Design review of a nanobody against a Streptomyces polyketide cyclase/dehydrase

The target is a polyketide cyclase/dehydrase and lipid transport protein from an unclassified Streptomyces, possibly a single domain of it.

Target sequence: MQLTMSRLSVPSRTPLPEGLDAELREAGVFWDAVRVPGDSGERVLAVLDDDCGAVIRDACNRTVYFMVRPGAADAWRFPVEARVRVLGTGCYVVVPPPHCDRWAAVFWARPVVNGRVLTRSRRLHAVIQNVVAGASAR

Starting nanobody, numbered sequentially along the chain: QVQLVESGGGLVQPGGSLRLSCVDSRSISGDSQANWYRQAPGKERELVAALLSADLAVYADSVKGRFTISRDNAKNTVYLQMRDLKPEDTAVYYCNLVPYGNRPSDPWGQGTQVTVSS

Predicted starting complex, target first:
């Protein structure tokens, strides 16, 4: 999938896109992203249930992105095989528009509800660690 | 100490093609984000292309349809294929990789010069 990065030449002024199109947004400004791939990502979603902020799904790569306060995940460490990625300053994420039913490849697994974009970092950290530790123990 | 090396630049005529390479021995997996930037004299460094995941590439409007970012995991190399080059593409090109669980590599490499002149 190829997307236009037209919004990259203008600094982001809002945490999320307000128009009809997906946008490429730099992490480290309003949020950092935590990318959790495969079955682990879906399991983290299931464990969090509705105790999370907005969550982006990239269906093509079977991965999910959680958003946390910038810097909150800098010290997190996971086994390399878990392929969890923390995306901060200098990293980019494709963010769908608020009502993204046109973007089957990238869309909201959890929409913004009551203005909540961020997932609480301590909660997210603990859930990911338990999910990836459980997968490794098998 | 620099583990990131850009190459493949040169002098080309308008309409020409070049393929830039970026090698970083520290790359751990093929799902790491890879970015290409460029910096023309007197201008700020700008993002040109990013490979956000194995199947997700994004491009600046000025290069879409002309540039392609790709990765060869067997060679631990990221490429920027540039076609239909224009004088405004003249710049030093830099790559970086987002290491596992961290920010893009620091420091920057020396870059590779691309000059498009008639």
């Amino acid at each position: 999938m190829q997307l236009t990065m037209s919004r990259l030449s203008v600094p982001s002024r809002t945490p999320l896109p307000e128009g009809l199109d997906a946008e490429l947004r730099e992490a480290g400004v309003f949020w950092d992203a935590v990318r959790v791939p495969g079955d682990s990502g879906e399991r983290v979603l299931a464990v969090l249930d509705d105790d999370c902020g907005a969550v982006i799904r990239d269906a093509c790569n079977r991965t999910v992105y959680f958003m946390v306060r910038p810097g909150a995940a800098d010290a997190w460490r996971f086994p390399v095989e878990a392929r969890v990625r923390v995306l901060g300053t200098g990293c980019y994420v494709v963010v769908p528009p608020p009502h993204c039913d046109r973007w089957a490849a990238v869309f909201w697994a959890r929409p913004v509800v009551n203005g909540r974009v961020l997932t609480r970092s301590r909660r997210l950290h603990a859930v990911i660690q338990n999910v990836v530790a459980g997968a490794s123990a098998r | 100490q620099v583990q990131l090396v850009e190459s493949g630049g040169g002098l080309v005529q308008p309409g020409g093609s070049l393929r830039l390479s970026c090698v970083d021995s520290r790359s751990i997996s093929g799902d790491s984000q890879a970015n290409w930037y460029r910096q023309a004299p007197g201008k700020e460094r700008e993002l040109v292309a990013a490979l956000l995941s194995a199947d997700l590439a994004v491009y600046a409007d000025s290069v879409k349809g002309r540039f392609t970012i790709s990765r060869d995991n067997a060679k631990n190399t990221v490429y920027l294929q540039m076609r239909d080059l224009k004088p405004e593409d003249t710049a030093v090109y830099y790559c970086n990789l987002v290491p596992y669980g961290n920010r893009p590599s620091d420091p920057w490499g020396q870059g590779t010069q691309v000059t498009v002149s008639s």

All structures and binding outcomes here are computational predictions, and none has been measured.

The first variant makes two substitutions in the binder's CDR2, Ala57Leu and Tyr59His. Ala57 shares a backbone hydrogen bond with target Leu3, and Tyr59 rests against target Gln2. Predicted affinity decreases, so the starting sequence remains the working design. Leu57 meets target Gln2 and makes backbone bonds with Met1 and Leu3, while His59 makes them with target Leu3 and Met5. These added bonds do not explain the decline, and neither substitution can be blamed alone.

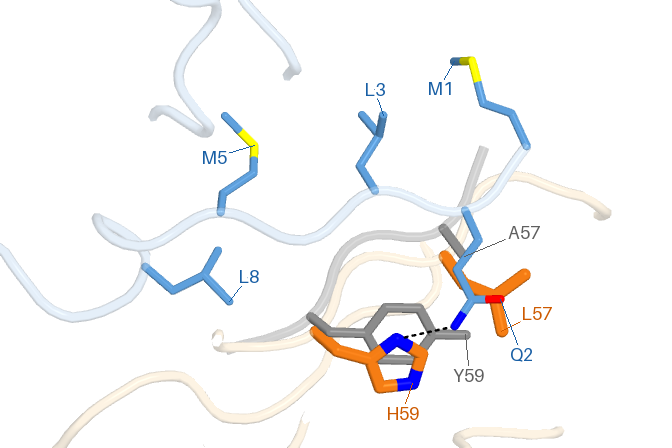
Ala57Leu and Tyr59His near target Met1, Gln2, Leu3 and Met5, with old side chains in gray, new ones in orange and target residues in blue. In every panel, a dashed line is a polar contact in that particular model; a bond that most other predictions lack is treated as absent in the text.

Gly101Ser changes a CDR3 residue that only grazes target Arg85 and Val86. The variant comes out behind in the prediction and is dropped. It has no reliable modelled placement on the target. The loop may need glycine's backbone freedom, or may lack room for a side chain here.

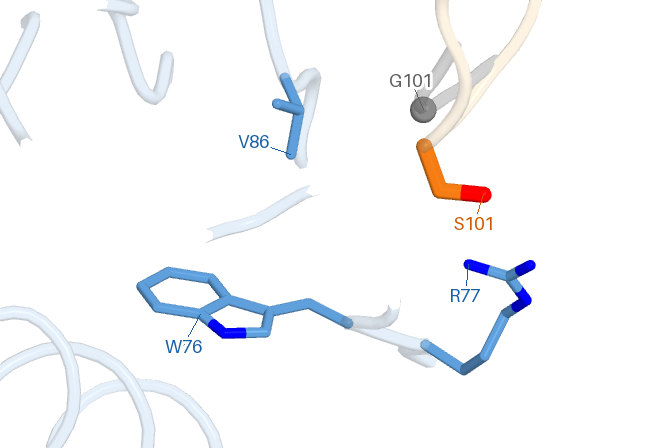
Gly101Ser with target Trp76, Arg77 and Val86.

In CDR1, Ile28Phe enlarges a residue with no consistent target contact. This is expected to reduce affinity, and Ile28 stays. The phenylalanine finds no lasting partner either, but binder Asn35 loses its packing against target Tyr92, and binder Tyr37 gains a hydrogen bond to the backbone of target Gly90. The ring may act indirectly by reshaping the loop.

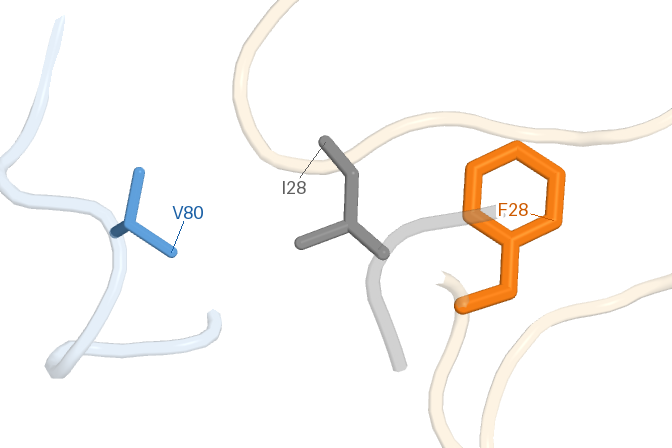
Ile28Phe with target Val80.

Asn35Glu replaces a CDR1 residue that hydrogen-bonds to the backbone of target Gly90 and lies against target Tyr92. Predicted affinity decreases sharply, so Asn35 is retained. The variant yields no dependable binding geometry. Glutamate is longer, charged and unable to donate a hydrogen bond, which probably suits this close approach to the target backbone poorly.

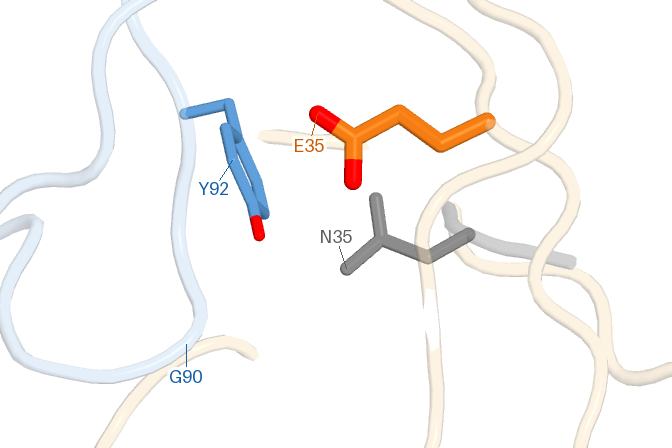
Asn35Glu with target Gly90 and Tyr92.

Leu52Ile alters a CDR2 side chain that also leans on target Tyr92. It is predicted to diminish binding and is set aside. Ile52 merely brushes target Leu24 and Tyr92. Both residues are hydrophobic and equal in size, so shape is the likely cause: branching nearer the backbone seems to fit the aromatic ring less well.

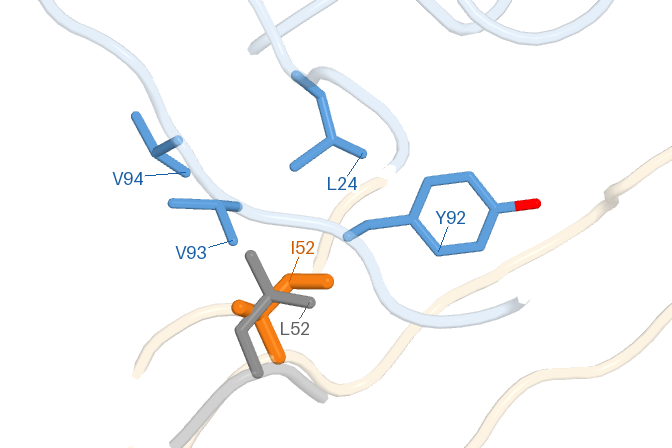
Leu52Ile with target Leu24, Tyr92, Val93 and Val94.

Next door, Ser53Asp puts a negative charge where serine hydrogen-bonds to target Asn61. The substitution is expected to enhance affinity and enters the working design. The binder shifts, and Asp53 packs against target Arg35, forms salt bridges with Arg35 and Arg85, and hydrogen-bonds to Tyr65. Binder Asp31 gives up its own bridge to Arg85. A carboxylate held between the arginines plausibly more than repays that loss.

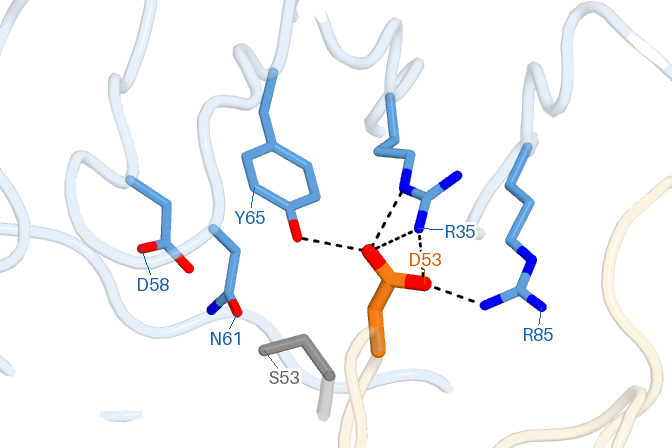
Ser53Asp with target Arg35, Asn61, Tyr65 and Arg85.

At the base of CDR3, Asn96Tyr replaces a residue in faint contact with target Gly90. The variant falls behind the working design in the prediction and is not kept. Tyr96 reaches target Cys91 and the binder moves, so that its Gln33 no longer packs against Cys91, and its Asn35 and Tyr37 lose contacts with target Tyr92. Binder Asp31 gains salt bridges to target Arg83 and Arg85, and Tyr37 bonds to the backbone of target Gly90. The bulky ring apparently displaces more valuable contacts than it creates.

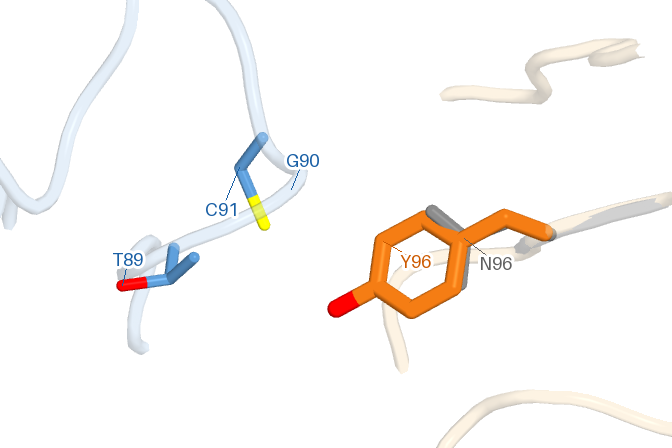
Asn96Tyr with target Thr89, Gly90 and Cys91, the earlier binder superimposed on the new pose.

Gln33His changes a CDR1 residue that sits against target Cys91 and Tyr92 and hydrogen-bonds to the Tyr92 backbone. Predicted affinity increases, and His33 joins Asp53 in the working design. Histidine makes the same contacts, so they alone do not account for the gain. Its flat, less flexible ring may hold them at a lower cost in mobility.

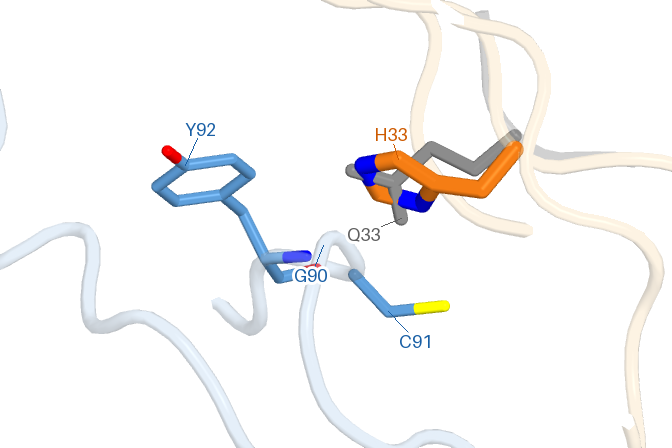
Gln33His with target Gly90, Cys91 and Tyr92.

Tyr100Phe removes the hydroxyl from a CDR3 ring lying on target Arg85 and Leu87. This is predicted to diminish binding, so the tyrosine stays. Phe100 keeps only the Arg85 contact. Binder His33 also loses its bond and packing with target Tyr92, and binder Asp53 its bridge to Arg85. The hydroxyl may help seat the ring in a way that supports the surrounding interface.

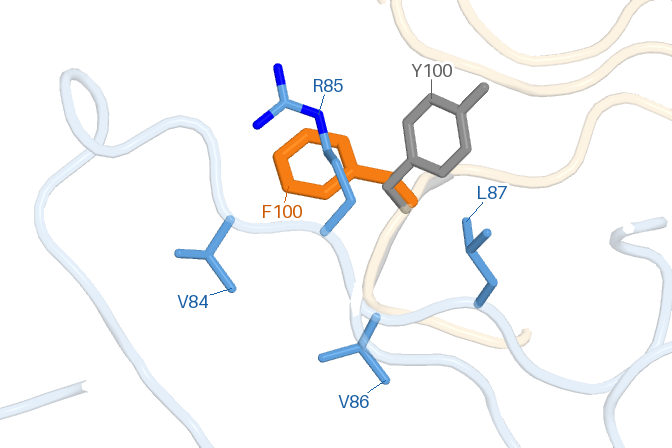
Tyr100Phe with target Val84, Arg85, Val86 and Leu87.

Another variant combines Asn35Asp with Pro104His. Binder Asn35 engages target Gly90 and Tyr92, while Pro104 in CDR3 rests on target Thr89. The pair comes out far behind in the prediction and is discarded. No trustworthy pose emerges, and the two effects cannot be separated. Aspartate has asparagine's size but lacks its hydrogen-bond donor, so trouble at position 35 would agree with the glutamate result.

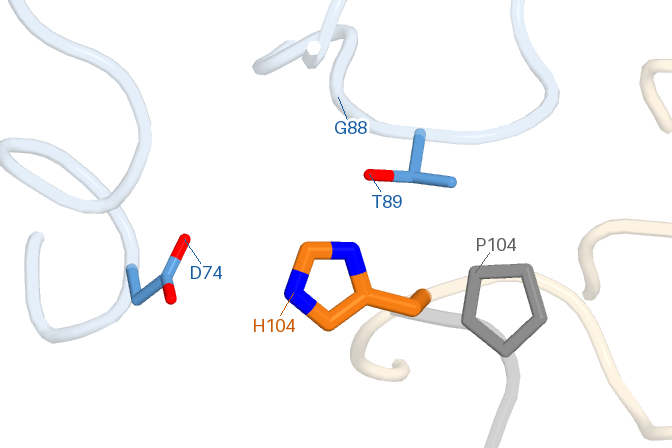
Pro104His with target Asp74, Gly88 and Thr89, the variant superimposed on the earlier design's pose.

Val58Ser and Tyr100Asn together introduce smaller, polar side chains. Val58 in CDR2 nestles against target Met5 and Leu24, and Tyr100 against target Arg85 and Leu87. The combination is expected to reduce affinity, and neither substitution is kept. Ser58 hardly reaches its partners, and Asn100 retains only Arg85. As the binder shifts, its His33 leaves target Tyr92 for Arg85 and Leu87, its Asp53 loses the Arg85 bridge, and its Asp31 gains a backbone bond to that arginine. Lost nonpolar packing at either site could be responsible.

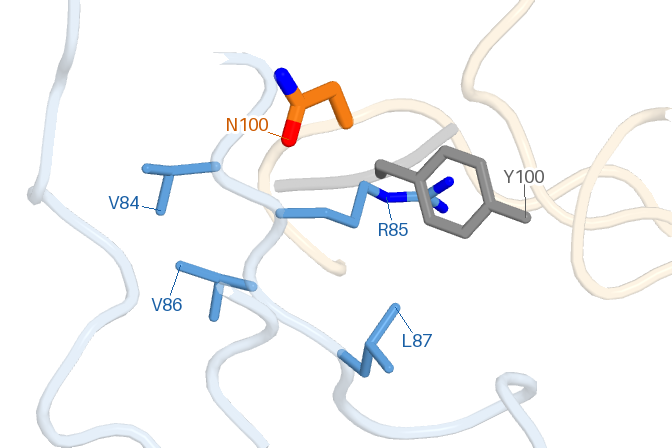
Tyr100Asn with target Val84, Arg85, Val86 and Leu87.

Asn35Ala is paired with Asp53Asn, changing both the amide that bonds to target Gly90 and the carboxylate that engages target Arg35, Tyr65 and Arg85. Predicted affinity decreases steeply, leaving the working design as it is. The model cannot place this variant with confidence. Alanine offers no side-chain hydrogen bond and asparagine no salt bridge, so either change may contribute.

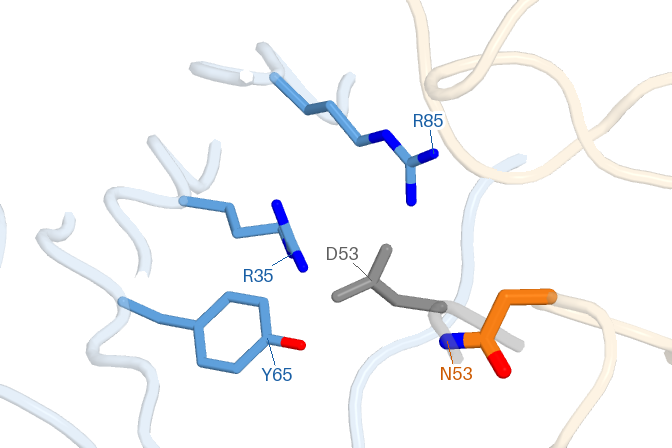
Asp53Asn with target Arg35, Tyr65 and Arg85, the variant overlaid on the earlier design's pose.

Arg103Met removes the charge from a CDR3 residue that forms salt bridges with target Asp32 and Asp74 and a hydrogen bond with target Thr89. Predicted affinity is essentially unchanged, and Arg103 stays. Met103 has no persistent target contact, binder Pro104 comes away from Thr89, and binder Asn102 settles against Asp74. The arginine's bridges may be worth little, as is common for solvent-exposed ion pairs, or the new packing may offset their loss.

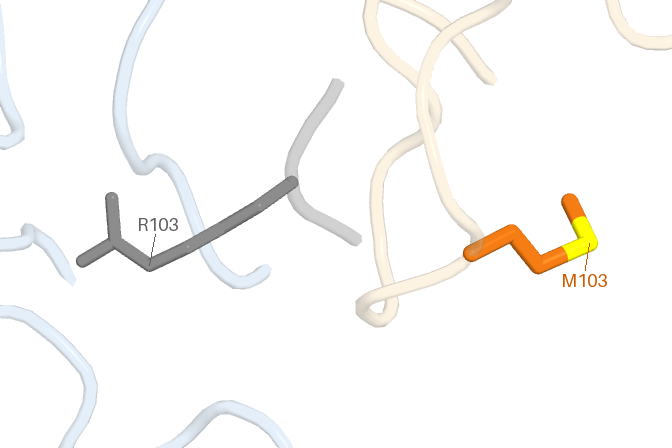
Arg103Met, with the earlier binder overlaid on the new pose and no target residue near enough to draw.

Asp53Ser with Gly101Asn restores the original serine and adds a side chain in CDR3. In the working design, Asp53 holds target Arg35, Tyr65 and Arg85, and Gly101 shares a backbone hydrogen bond with target Val86. The variant is predicted to diminish binding and is dropped. Ser53 only skims target Arg35 and Asn61, while Asn101 trades the Val86 bond for marginal contact with target Asp74 and Trp76. Binder Tyr100 also leaves target Leu87. New salt bridges from binder Asp31 to target Arg35 and Arg83, and a backbone bond from binder Leu52 to Arg35, apparently do not compensate. The earlier single substitutions suggest that both positions could contribute.

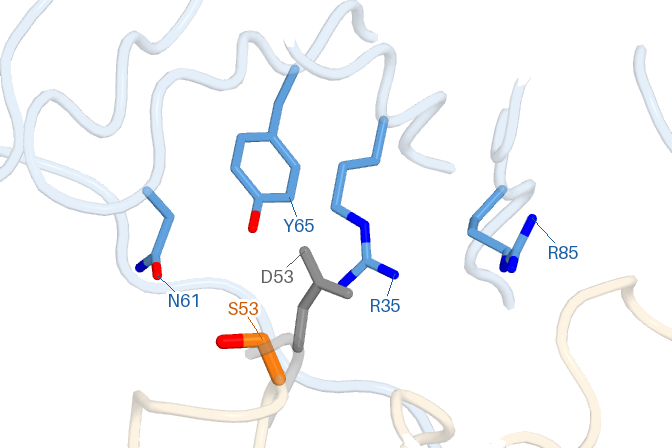
Asp53Ser with target Arg35, Asn61, Tyr65 and Arg85.

Ala54Gly and Leu56Arg both lie in CDR2, where Ala54 touches target Asn61 and Leu56 has only glancing contact with target Leu3 and Val94. Together they are predicted to boost binding, and both are carried forward. Arg56 forms a salt bridge with target Asp58, while Gly54 lightly brushes target Asn61 and Arg85. Exchanging an underused leucine for a charge pair is a plausible reason, though glycine may also help the loop adjust, and neither is tested alone.

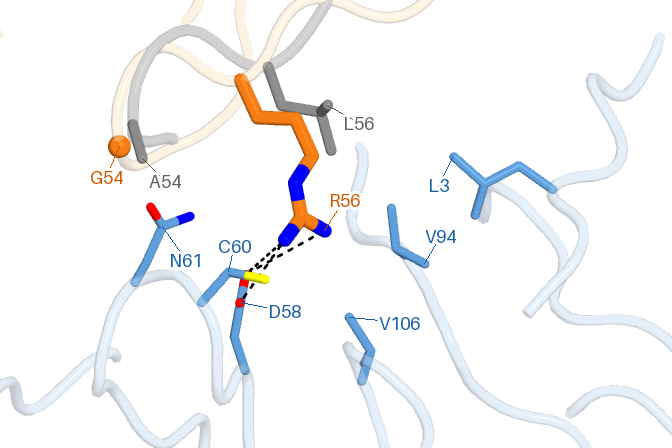
Ala54Gly and Leu56Arg with target Leu3, Asp58, Asn61 and Val94.

Tyr100Phe is tried on this new background, where the tyrosine lies against target Arg85, Leu87 and Cys91. It comes out behind in the prediction, and Tyr100 remains. Phe100 keeps Arg85 and Leu87 but loses Cys91. The agreement across both backgrounds suggests that the hydroxyl matters, perhaps for reach or ring placement, since no hydrogen bond from it to the target is evident.

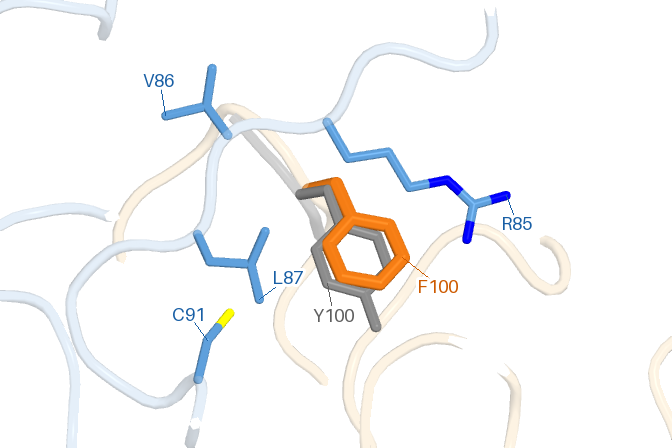
Tyr100Phe with target Arg85, Val86, Leu87 and Cys91.

The best design overall carries Gln33His, Ser53Asp, Ala54Gly and Leu56Arg. It comes out far ahead of the starting nanobody in the prediction, with a confidently modelled interface.

Final sequence: QVQLVESGGGLVQPGGSLRLSCVDSRSISGDSHANWYRQAPGKERELVAALLDGDRAVYADSVKGRFTISRDNAKNTVYLQMRDLKPEDTAVYYCNLVPYGNRPSDPWGQGTQVTVSS

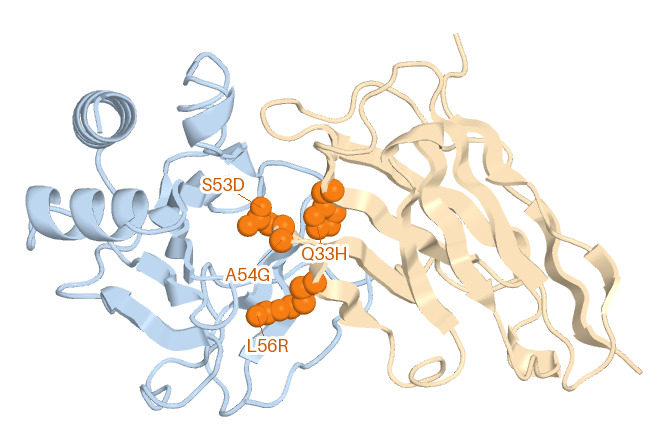
The whole final complex, with the target in pale blue, the binder in pale orange and side chains that differ from the start as orange spheres.

The predictions favor a binder that fits closely around target Gly90, Cys91 and Tyr92. Binder His33 and Asn35 combine packing with hydrogen bonds to that backbone, supported by Tyr37 and Val98. Asn35 looks especially worth keeping, since every variant that replaces it falls far behind, although only glutamate is tested alone. Binder Leu47, Leu52 and Val58 supply aliphatic side chains for the hydrophobic surface formed by target Met5, Leu8, Leu24 and Tyr92.

They also favor complementary charges in CDR2: aspartate at 53 for target Arg35 and Arg85, and arginine at 56, accompanied by glycine at 54, for target Asp58. In CDR3 they prefer tyrosine at 100 against target Arg85, Leu87 and Cys91, and glycine at 101 beside the backbone of target Val86, while position 103 tolerates methionine. On this computed evidence, the binder changes to avoid are an acid at 35, aromatic bulk at 28 or 96, isoleucine at 52, loss of the charge at 53, loss of the tyrosine at 100 and an added side chain at 101.